Interviewer: The target is a MerR family transcriptional regulator: MYSISQVAEKLNIKPHTLRYYEQEGILESNRNHAGVRNYTEQQVKWLRFVLKLRETHMPVSSIQEYVKLLQEGEHTANKRLQLLEDHRASIQQQIRELQDTEQMLEKKVSTYKDMIGNEVHLSISSYIK

The starting nanobody, numbered sequentially along the chain, is: DVQLQASGGGSVQAGGSLRLSCVASQNIDDFEDLGWYRQVPGSQRERVALIYFVFIFYAGSVEGRFTISRDNAKNSIYLQMNNLKPEDSAVYYCRAVGEGDYWGQGTQVTVSS

Co-folded model of the target and the binder:
């Protein structure tokens, strides 16, 4: 079992993010016999998965729908699959956009290397003489 | 490599109970999904019960009669099977999924009417 501070540190997030996910129904609230929030390893793994979805820009509302479907039971499996496939397609689009930006930067980097190389070439040529 | 060792199968009269056990060779906290499957010869394996993160699912044919659980201290997964029916007769396999996908060797359950 982990405290709210331990989970926040493990996941590199702030404690208020955990409270927000509890309020939004994405994470169940657990308390020990002293009334203090605690979390199981399974909840930490769940949160790690949720955070990866958020990092790739899955809306909170879509994660809430996914949780609702998980709670409804086995019969929602096709709807749950569709939610994850839609997000996977979104990630594929994000990868294409990053590749395009990387290619644009490669050209800019090449331009600057040519600029710097010409200045160095002139210097080396003067020196080698 | 992960090893899963299933046990607890046997023969029982209809209406009886059995408890299956599956012991993992490593900490079961390493896995995201833990489950029990069953197979009748000539058929595909069917999912019986699944722990998916903090969510638990059962096949409709066993809901209310079977309970999946885990004991992290013993690196074990259990399937409590109550009110057994002849249709529940099968080889039962445990499964653990994380970075890899691992299966136990199976344990036979036979329910006579």
């Amino acid at each position: 079992m982990y405290s709210i501070s331990q989970v926040a540190e493990k996941l590199n997030i702030k404690p208020h993010t955990l409270r927000y996910y509890e309020q939004e129904g994405i994470l169940e609230s657990n308390r020990n016999h002293a009334g203090v929030r605690n979390y199981t390893e399974q909840q930490v793994k769940w949160l790690r998965f949720v955070l990866k979805l958020r990092e790739t820009h899955m809306p909170v509302s879509s994660i809430q729908e996914y949780v609702k479907l998980l709670q409804e039971g086995e019969h929602t499996a096709n709807k749950r699959l569709q939610l994850l496939e839609d997000h996977r397609a979104s990630i594929q689009q994000q990868i294409r956009e990053l590749q395009d930006t990387e290619q644009m930067l490669e050209k800019k980097v090449s331009t600057y290397k040519d600029m710097i190389g010409n200045e160095v070439h002139l210097s080396i040529s003067s020196y080698i003489k | 490599d992960v090893q899963l060792q299933a046990s607890g199968g046997g023969s029982v009269q209809a209406g009886g109970s059995l408890r299956l056990s599956c012991v993992a060779s490593q900490n079961i906290d390493d896995f995201e999904d833990l489950g029990w499957y069953r197979q009748v010869p000539g058929s595909q394996r069917e999912r019986v019960a699944l722990i998916y993160f903090v969510f638990i699912f059962y096949a409709g044919s066993v809901e209310g009669r079977f309970t999946i659980s885990r004991d992290n201290a013993k690196n074990s997964i259990y399937l409590q099977m109550n009110n057994l029916k002849p249709e529940d007769s099968a080889v039962y396999y445990c499964r653990a999924v994380g970075e890899g996908d691992y299966w136990g060797q199976g344990t036979q359950v036979t329910v006579s009417s």

Designer: Every structure and outcome here is predicted by computation rather than measured.

Interviewer: How does the first candidate, D30→E/F55→V, fare?

Designer: It ranks far lower than the start and has no reliable pose. In the binder's CDR2, F55 lies against target W46 and L70, while CDR1's D30 only grazes target K45. Valine may be too small to replace the ring.

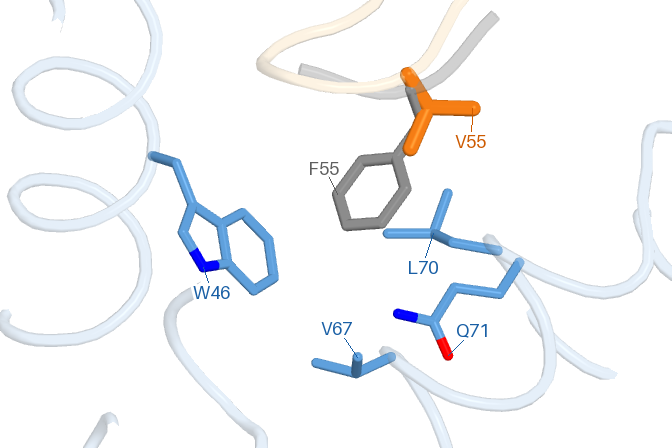
F55→V near target W46 and L70, with the old side chain gray, the new one orange and target residues blue. In every panel, a dashed line is a polar contact in that particular model; the text goes by what most predictions agree on, which may be fewer bonds.

Interviewer: What about D29→Y/F55→I?

Designer: The modelled interface deteriorates sharply, leaving no dependable placement. Binder D29 contacts target E41 and hydrogen-bonds to Q42 and K45, so disturbing it could matter as much as losing the F55 ring.

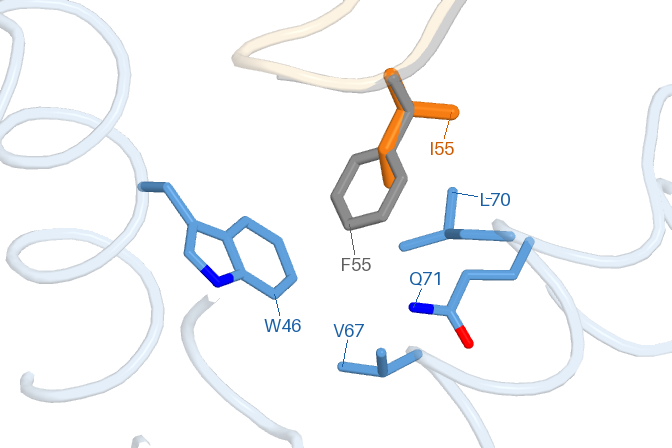
F55→I overlaid on the earlier pose, near target W46 and L70.

Interviewer: And F57→E/V97→E?

Designer: This candidate is far less likely to bind, by the model, and its pose is uncertain. Binder F57 covers target L70, G73, E74 and R80, where glutamate would put charge beside a leucine and another acid. V97, in CDR3, has no steady contact to lose.

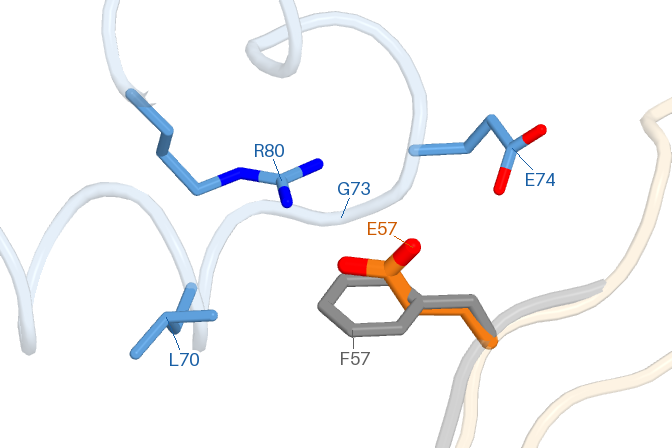
F57→E overlaid on the earlier pose, near target L70, E74 and R80.

Interviewer: What does F31→R/Y58→F do?

Designer: It is far inferior by the score, with no trustworthy pose. Binder F31 and Y58 only brush target K45 and E74, respectively, so the contacts explain little. Arginine might be repelled by that lysine.

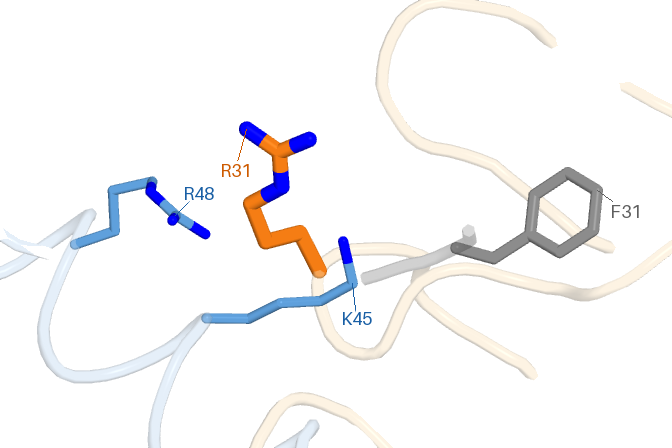
F31→R overlaid on the earlier pose, near target K45 and R48.

Interviewer: How about D30→E/V54→Y?

Designer: The modelled interface improves, and this becomes the working design. Binder V54 touches target Q42 and Q43; tyrosine keeps both, reaches W46 and E28, and hydrogen-bonds to the E28 backbone. E30 still only skims K45, so tyrosine's reach is the likelier explanation, though it isn't isolated.

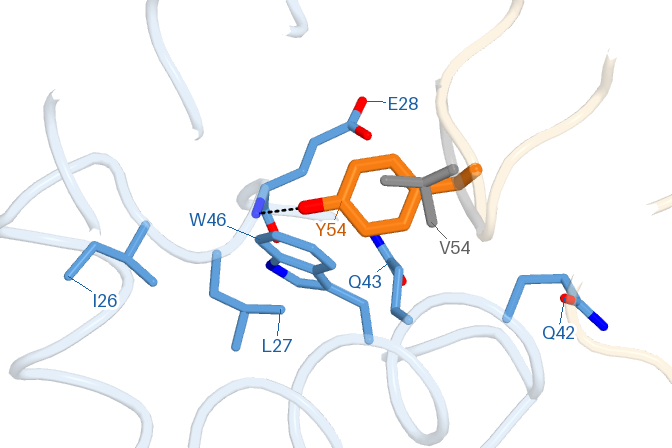
V54→Y among target E28, Q42, Q43 and W46.

Interviewer: What follows from E30→Q/F31→Y/F53→W/F57→M?

Designer: It ranks far below the working design. Binder positions 30 and 31 stay marginal, and W53 meets target K45, W46 and F49 just as phenylalanine does. M57 loses target R80, while binder F55 gains V67. Those modest shifts don't account for so large a drop.

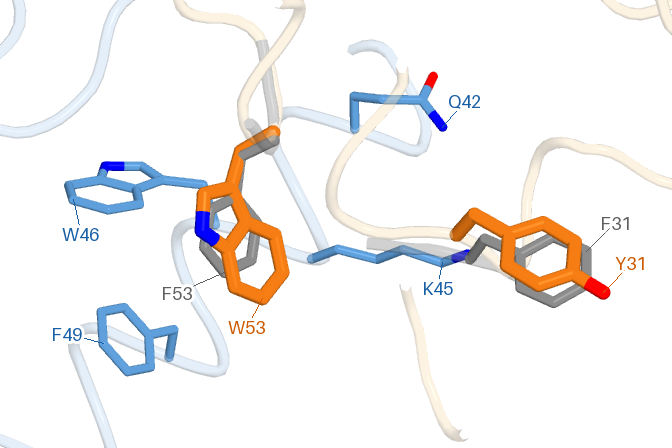
F53→W and F31→Y near target K45, W46 and F49.

Interviewer: And Y52→W/F55→M?

Designer: This one ranks lower. In CDR2, W52 spreads across target W46, Y66, V67 and L70 but loses tyrosine's hydrogen bond to Y66, and M55 keeps W46 without L70. In the binder's framework, Y37 gains a hydrogen bond to target E74, while R47 loses its salt bridge there. The bulkier ring may shift the fit.

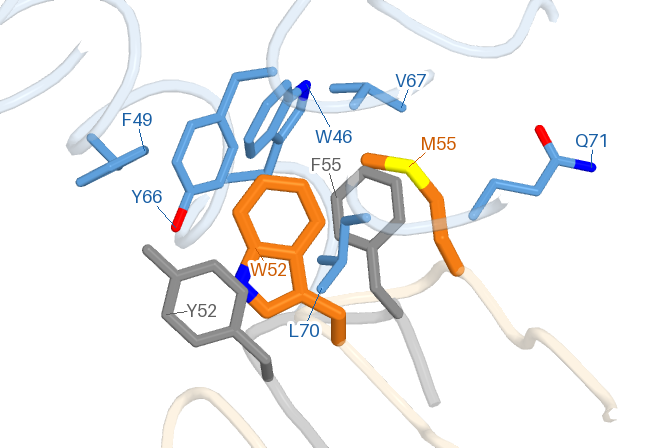
Y52→W and F55→M near target W46, Y66, V67 and L70.

Interviewer: Where does Y52→V/Y54→L/F55→G/F57→Y land?

Designer: Far lower, without a credible pose. Three CDR2 rings disappear together, probably removing much of the cover over target W46 and L70, along with the hydrogen bonds to Y66 and E28.

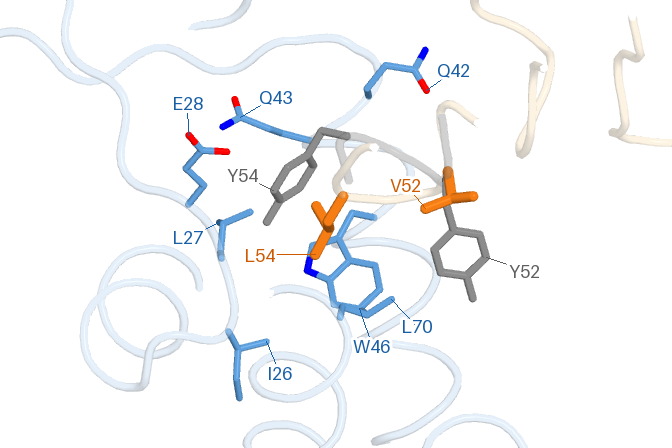
Y54→L and Y52→V overlaid on the earlier pose, near target E28, W46 and L70.

Interviewer: What happens with D33→Q/Y52→H/F57→E/V97→L?

Designer: The model finds binding much less likely and cannot place the nanobody reliably. Binder D33 and V97 have no steady contacts, but Y52 and F57 both lie on target L70. More polar replacements plausibly suit that greasy side chain poorly.

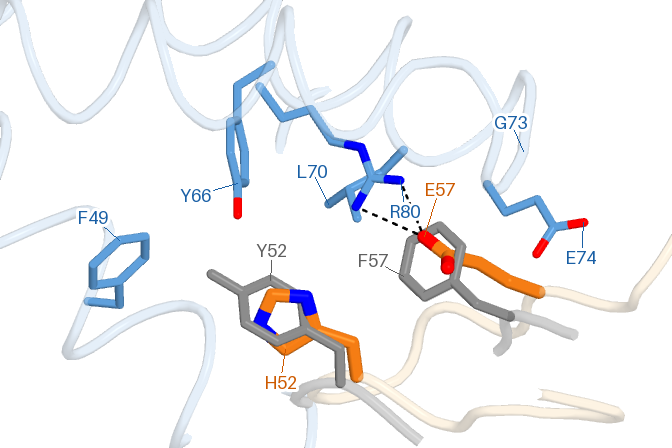
F57→E and Y52→H near target Y66, L70, E74 and R80.

Interviewer: And D29→N/F53→T/Y54→A/Y58→K?

Designer: The predicted interface deteriorates badly, and no clear pose emerges. Binder F53 and Y54 both contact target W46, with F53 also against K45 and F49. Threonine and alanine are probably too short to fill that space.

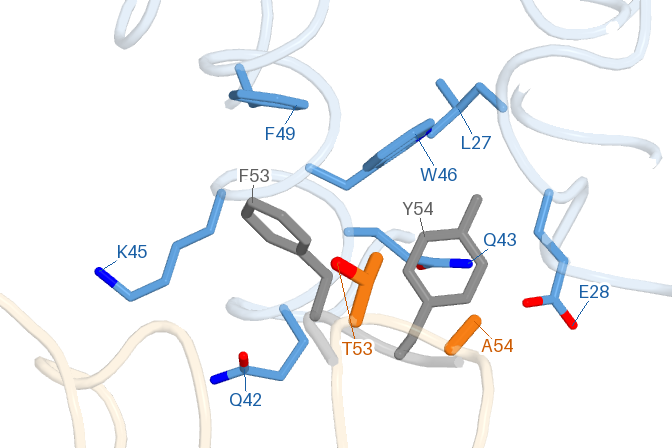
Y54→A and F53→T overlaid on the earlier pose, near target Q42, W46 and F49.

Interviewer: How does E30→K/F31→S/E32→Y/Y58→W compare?

Designer: It is much inferior by the score, with an unresolved pose. All four binder positions make only glancing contact, three of them with target K45. Removing two acids and adding a lysine there could be unfavorable, but the contacts can't settle it.

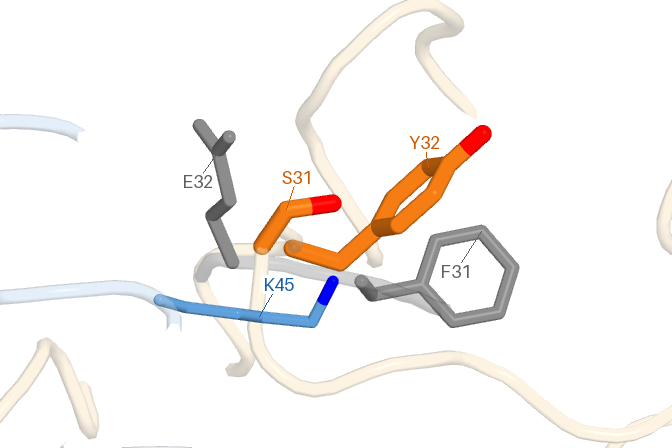
F31→S and E32→Y overlaid on the earlier pose, near target K45.

Interviewer: What about D29→T/Y52→W/Y54→L/Y58→F?

Designer: It ranks far lower, again lacking a reliable pose. Leucine's side chain cannot hydrogen-bond to target E28, and binder D29's contact with E41 is at risk. Any of the four substitutions could contribute.

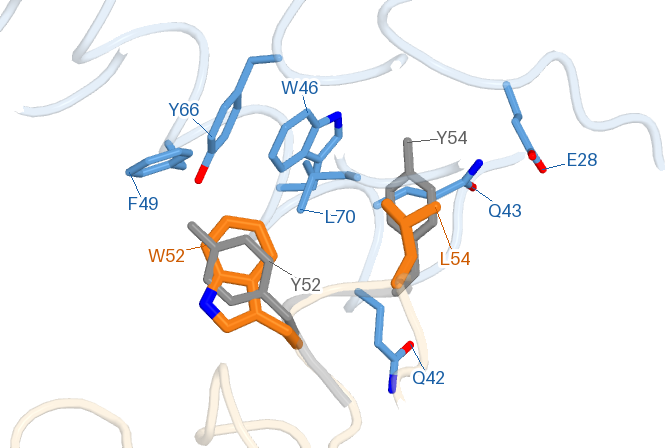
Y54→L and Y52→W near target E28, W46, Y66 and L70.

Interviewer: And E30→D/D33→E/Y52→F/F57→L?

Designer: This candidate is superior by the score and becomes the working design. Binder F52 rests on target Y66 and L70 without the hydrogen bond, and L57 keeps L70 and G73 while trading R80 for E74. The restored D30 remains marginal, and E33 has no steady contact. Binder F55 adds target V67, and R47 settles against E74, though near the like-charged R80. A snugger nonpolar fit may explain the gain, but no single substitution can be credited.

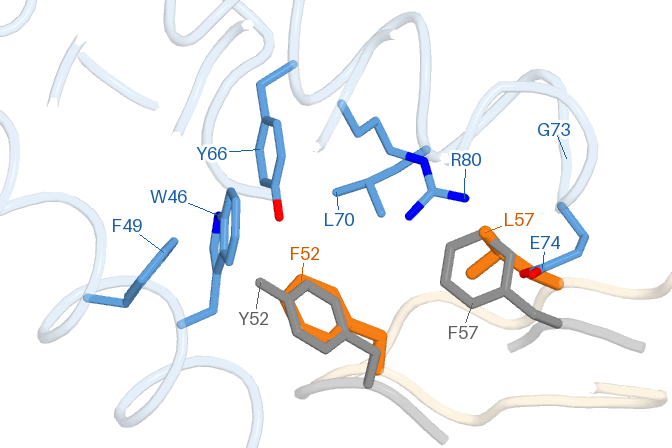
F57→L and Y52→F near target Y66, L70, G73 and E74.

Interviewer: What comes of F52→H/Y54→G?

Designer: The modelled interface deteriorates greatly against the new working design. Binder H52 hydrogen-bonds to target Y66 and keeps L70, but G54 scarcely reaches Q42 and loses E28, Q43 and W46. That vacated space is the likelier cause.

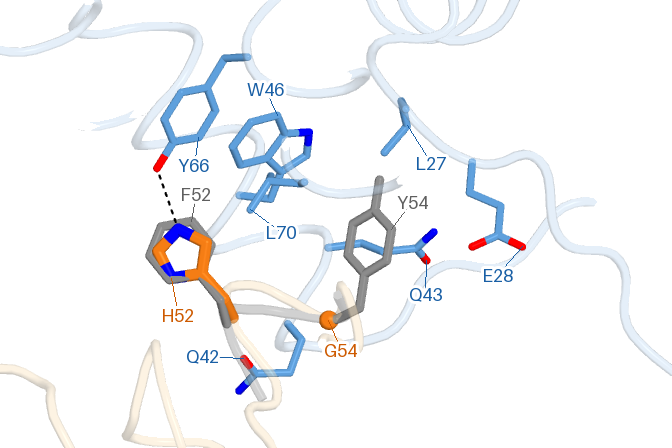
Y54→G and F52→H near target E28, Q42, W46 and Y66.

Interviewer: And D29→L/F53→W/Y54→W/Y58→S?

Designer: Binding is far less likely, by the model, and the pose is doubtful. Leucine lacks the polar side chain that binder D29 offers target Q42, and adjacent tryptophans may crowd target W46.

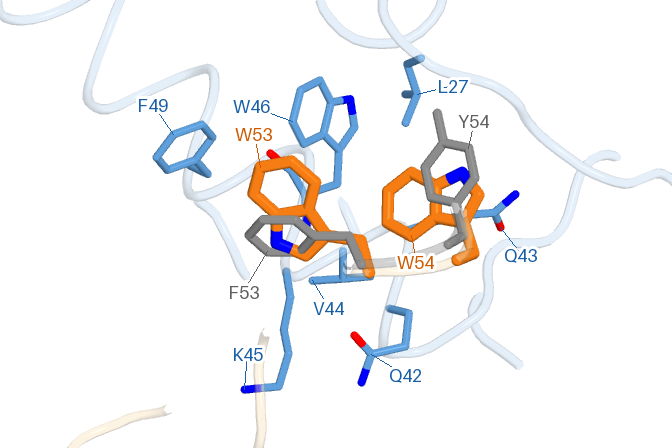
Y54→W and F53→W overlaid on the earlier pose, near target Q42, K45 and W46.

Interviewer: How does E32→M/L50→F/F52→Y/Y54→W do?

Designer: It ranks much lower. Binder F50 gains contact with target E74, and Y52 regains the Y66 hydrogen bond. However, M32 loses a faint touch on target Q42, and W54 loses both Q42 and the E28 backbone bond. That suggests ring size alone isn't enough at 54.

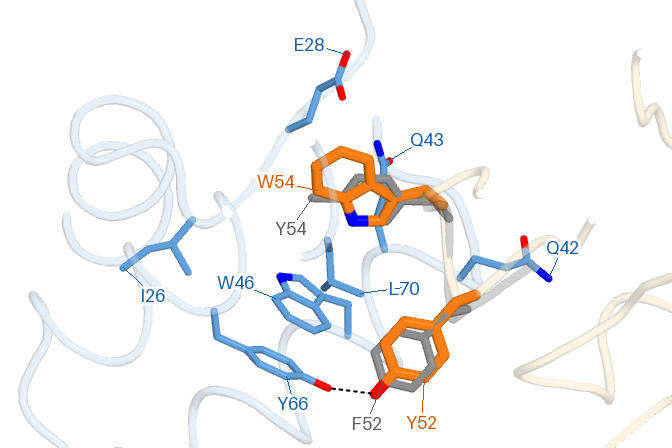
Y54→W and F52→Y near target E28, Q42, W46 and Y66.

Interviewer: And F55→I/Y58→N?

Designer: By the score, it is far inferior. Binder F55 spans target W46, V67 and L70, whereas isoleucine reaches only L70. N58 stays marginal at target E74, and binder R47 no longer nestles against that residue. The missing ring seems the main cost.

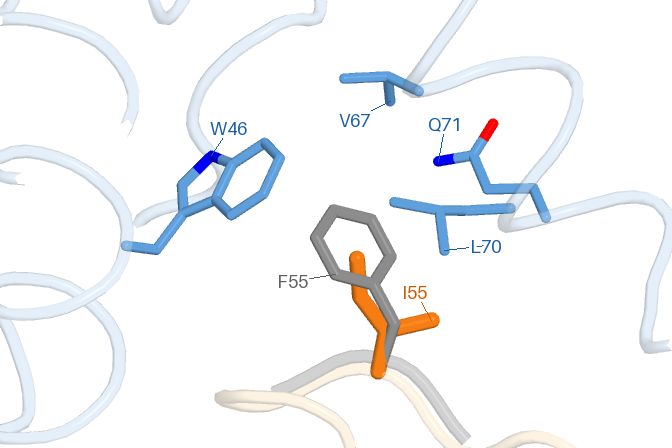
F55→I near target W46, V67 and L70.

Interviewer: Which design comes out best overall?

Designer: The one carrying D33→E/Y52→F/V54→Y/F57→L relative to the start. It ranks far higher than the start, with a moderately confident predicted interface: DVQLQASGGGSVQAGGSLRLSCVASQNIDDFEELGWYRQVPGSQRERVALIFFYFILYAGSVEGRFTISRDNAKNSIYLQMNNLKPEDSAVYYCRAVGEGDYWGQGTQVTVSS

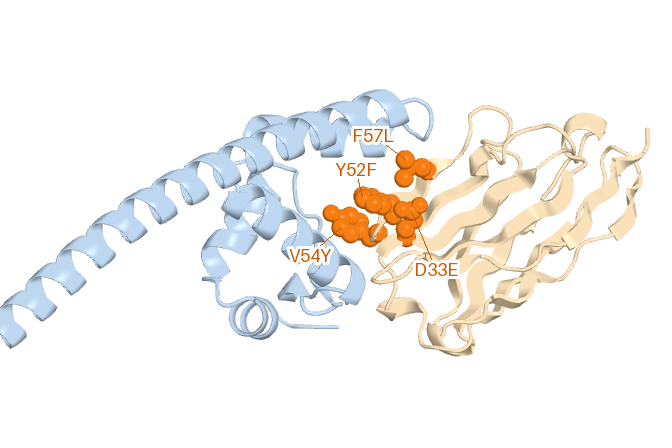
The final complex, with the target pale blue, the binder pale orange and side chains differing from the start as orange spheres.

Interviewer: What does this target want from a binder?

Designer: The predictions favor a largely nonpolar CDR2 over the target's helices. That means phenylalanine at binder 52 against Y66 and L70, at 53 against K45, W46 and F49, and at 55 against W46, V67 and L70. Leucine suits 57, beside L70, and tyrosine suits 54, where it reaches W46 and hydrogen-bonds to the E28 backbone. At the edges, binder D29 hydrogen-bonds to target Q42, and R47 forms a salt bridge with E74.

The predictions disfavor candidates with small side chains at binder 53 to 55, tryptophan at 52 to 54, glutamate at 57, or replacements for D29. These substitutions always come with others, so each individual preference remains an inference.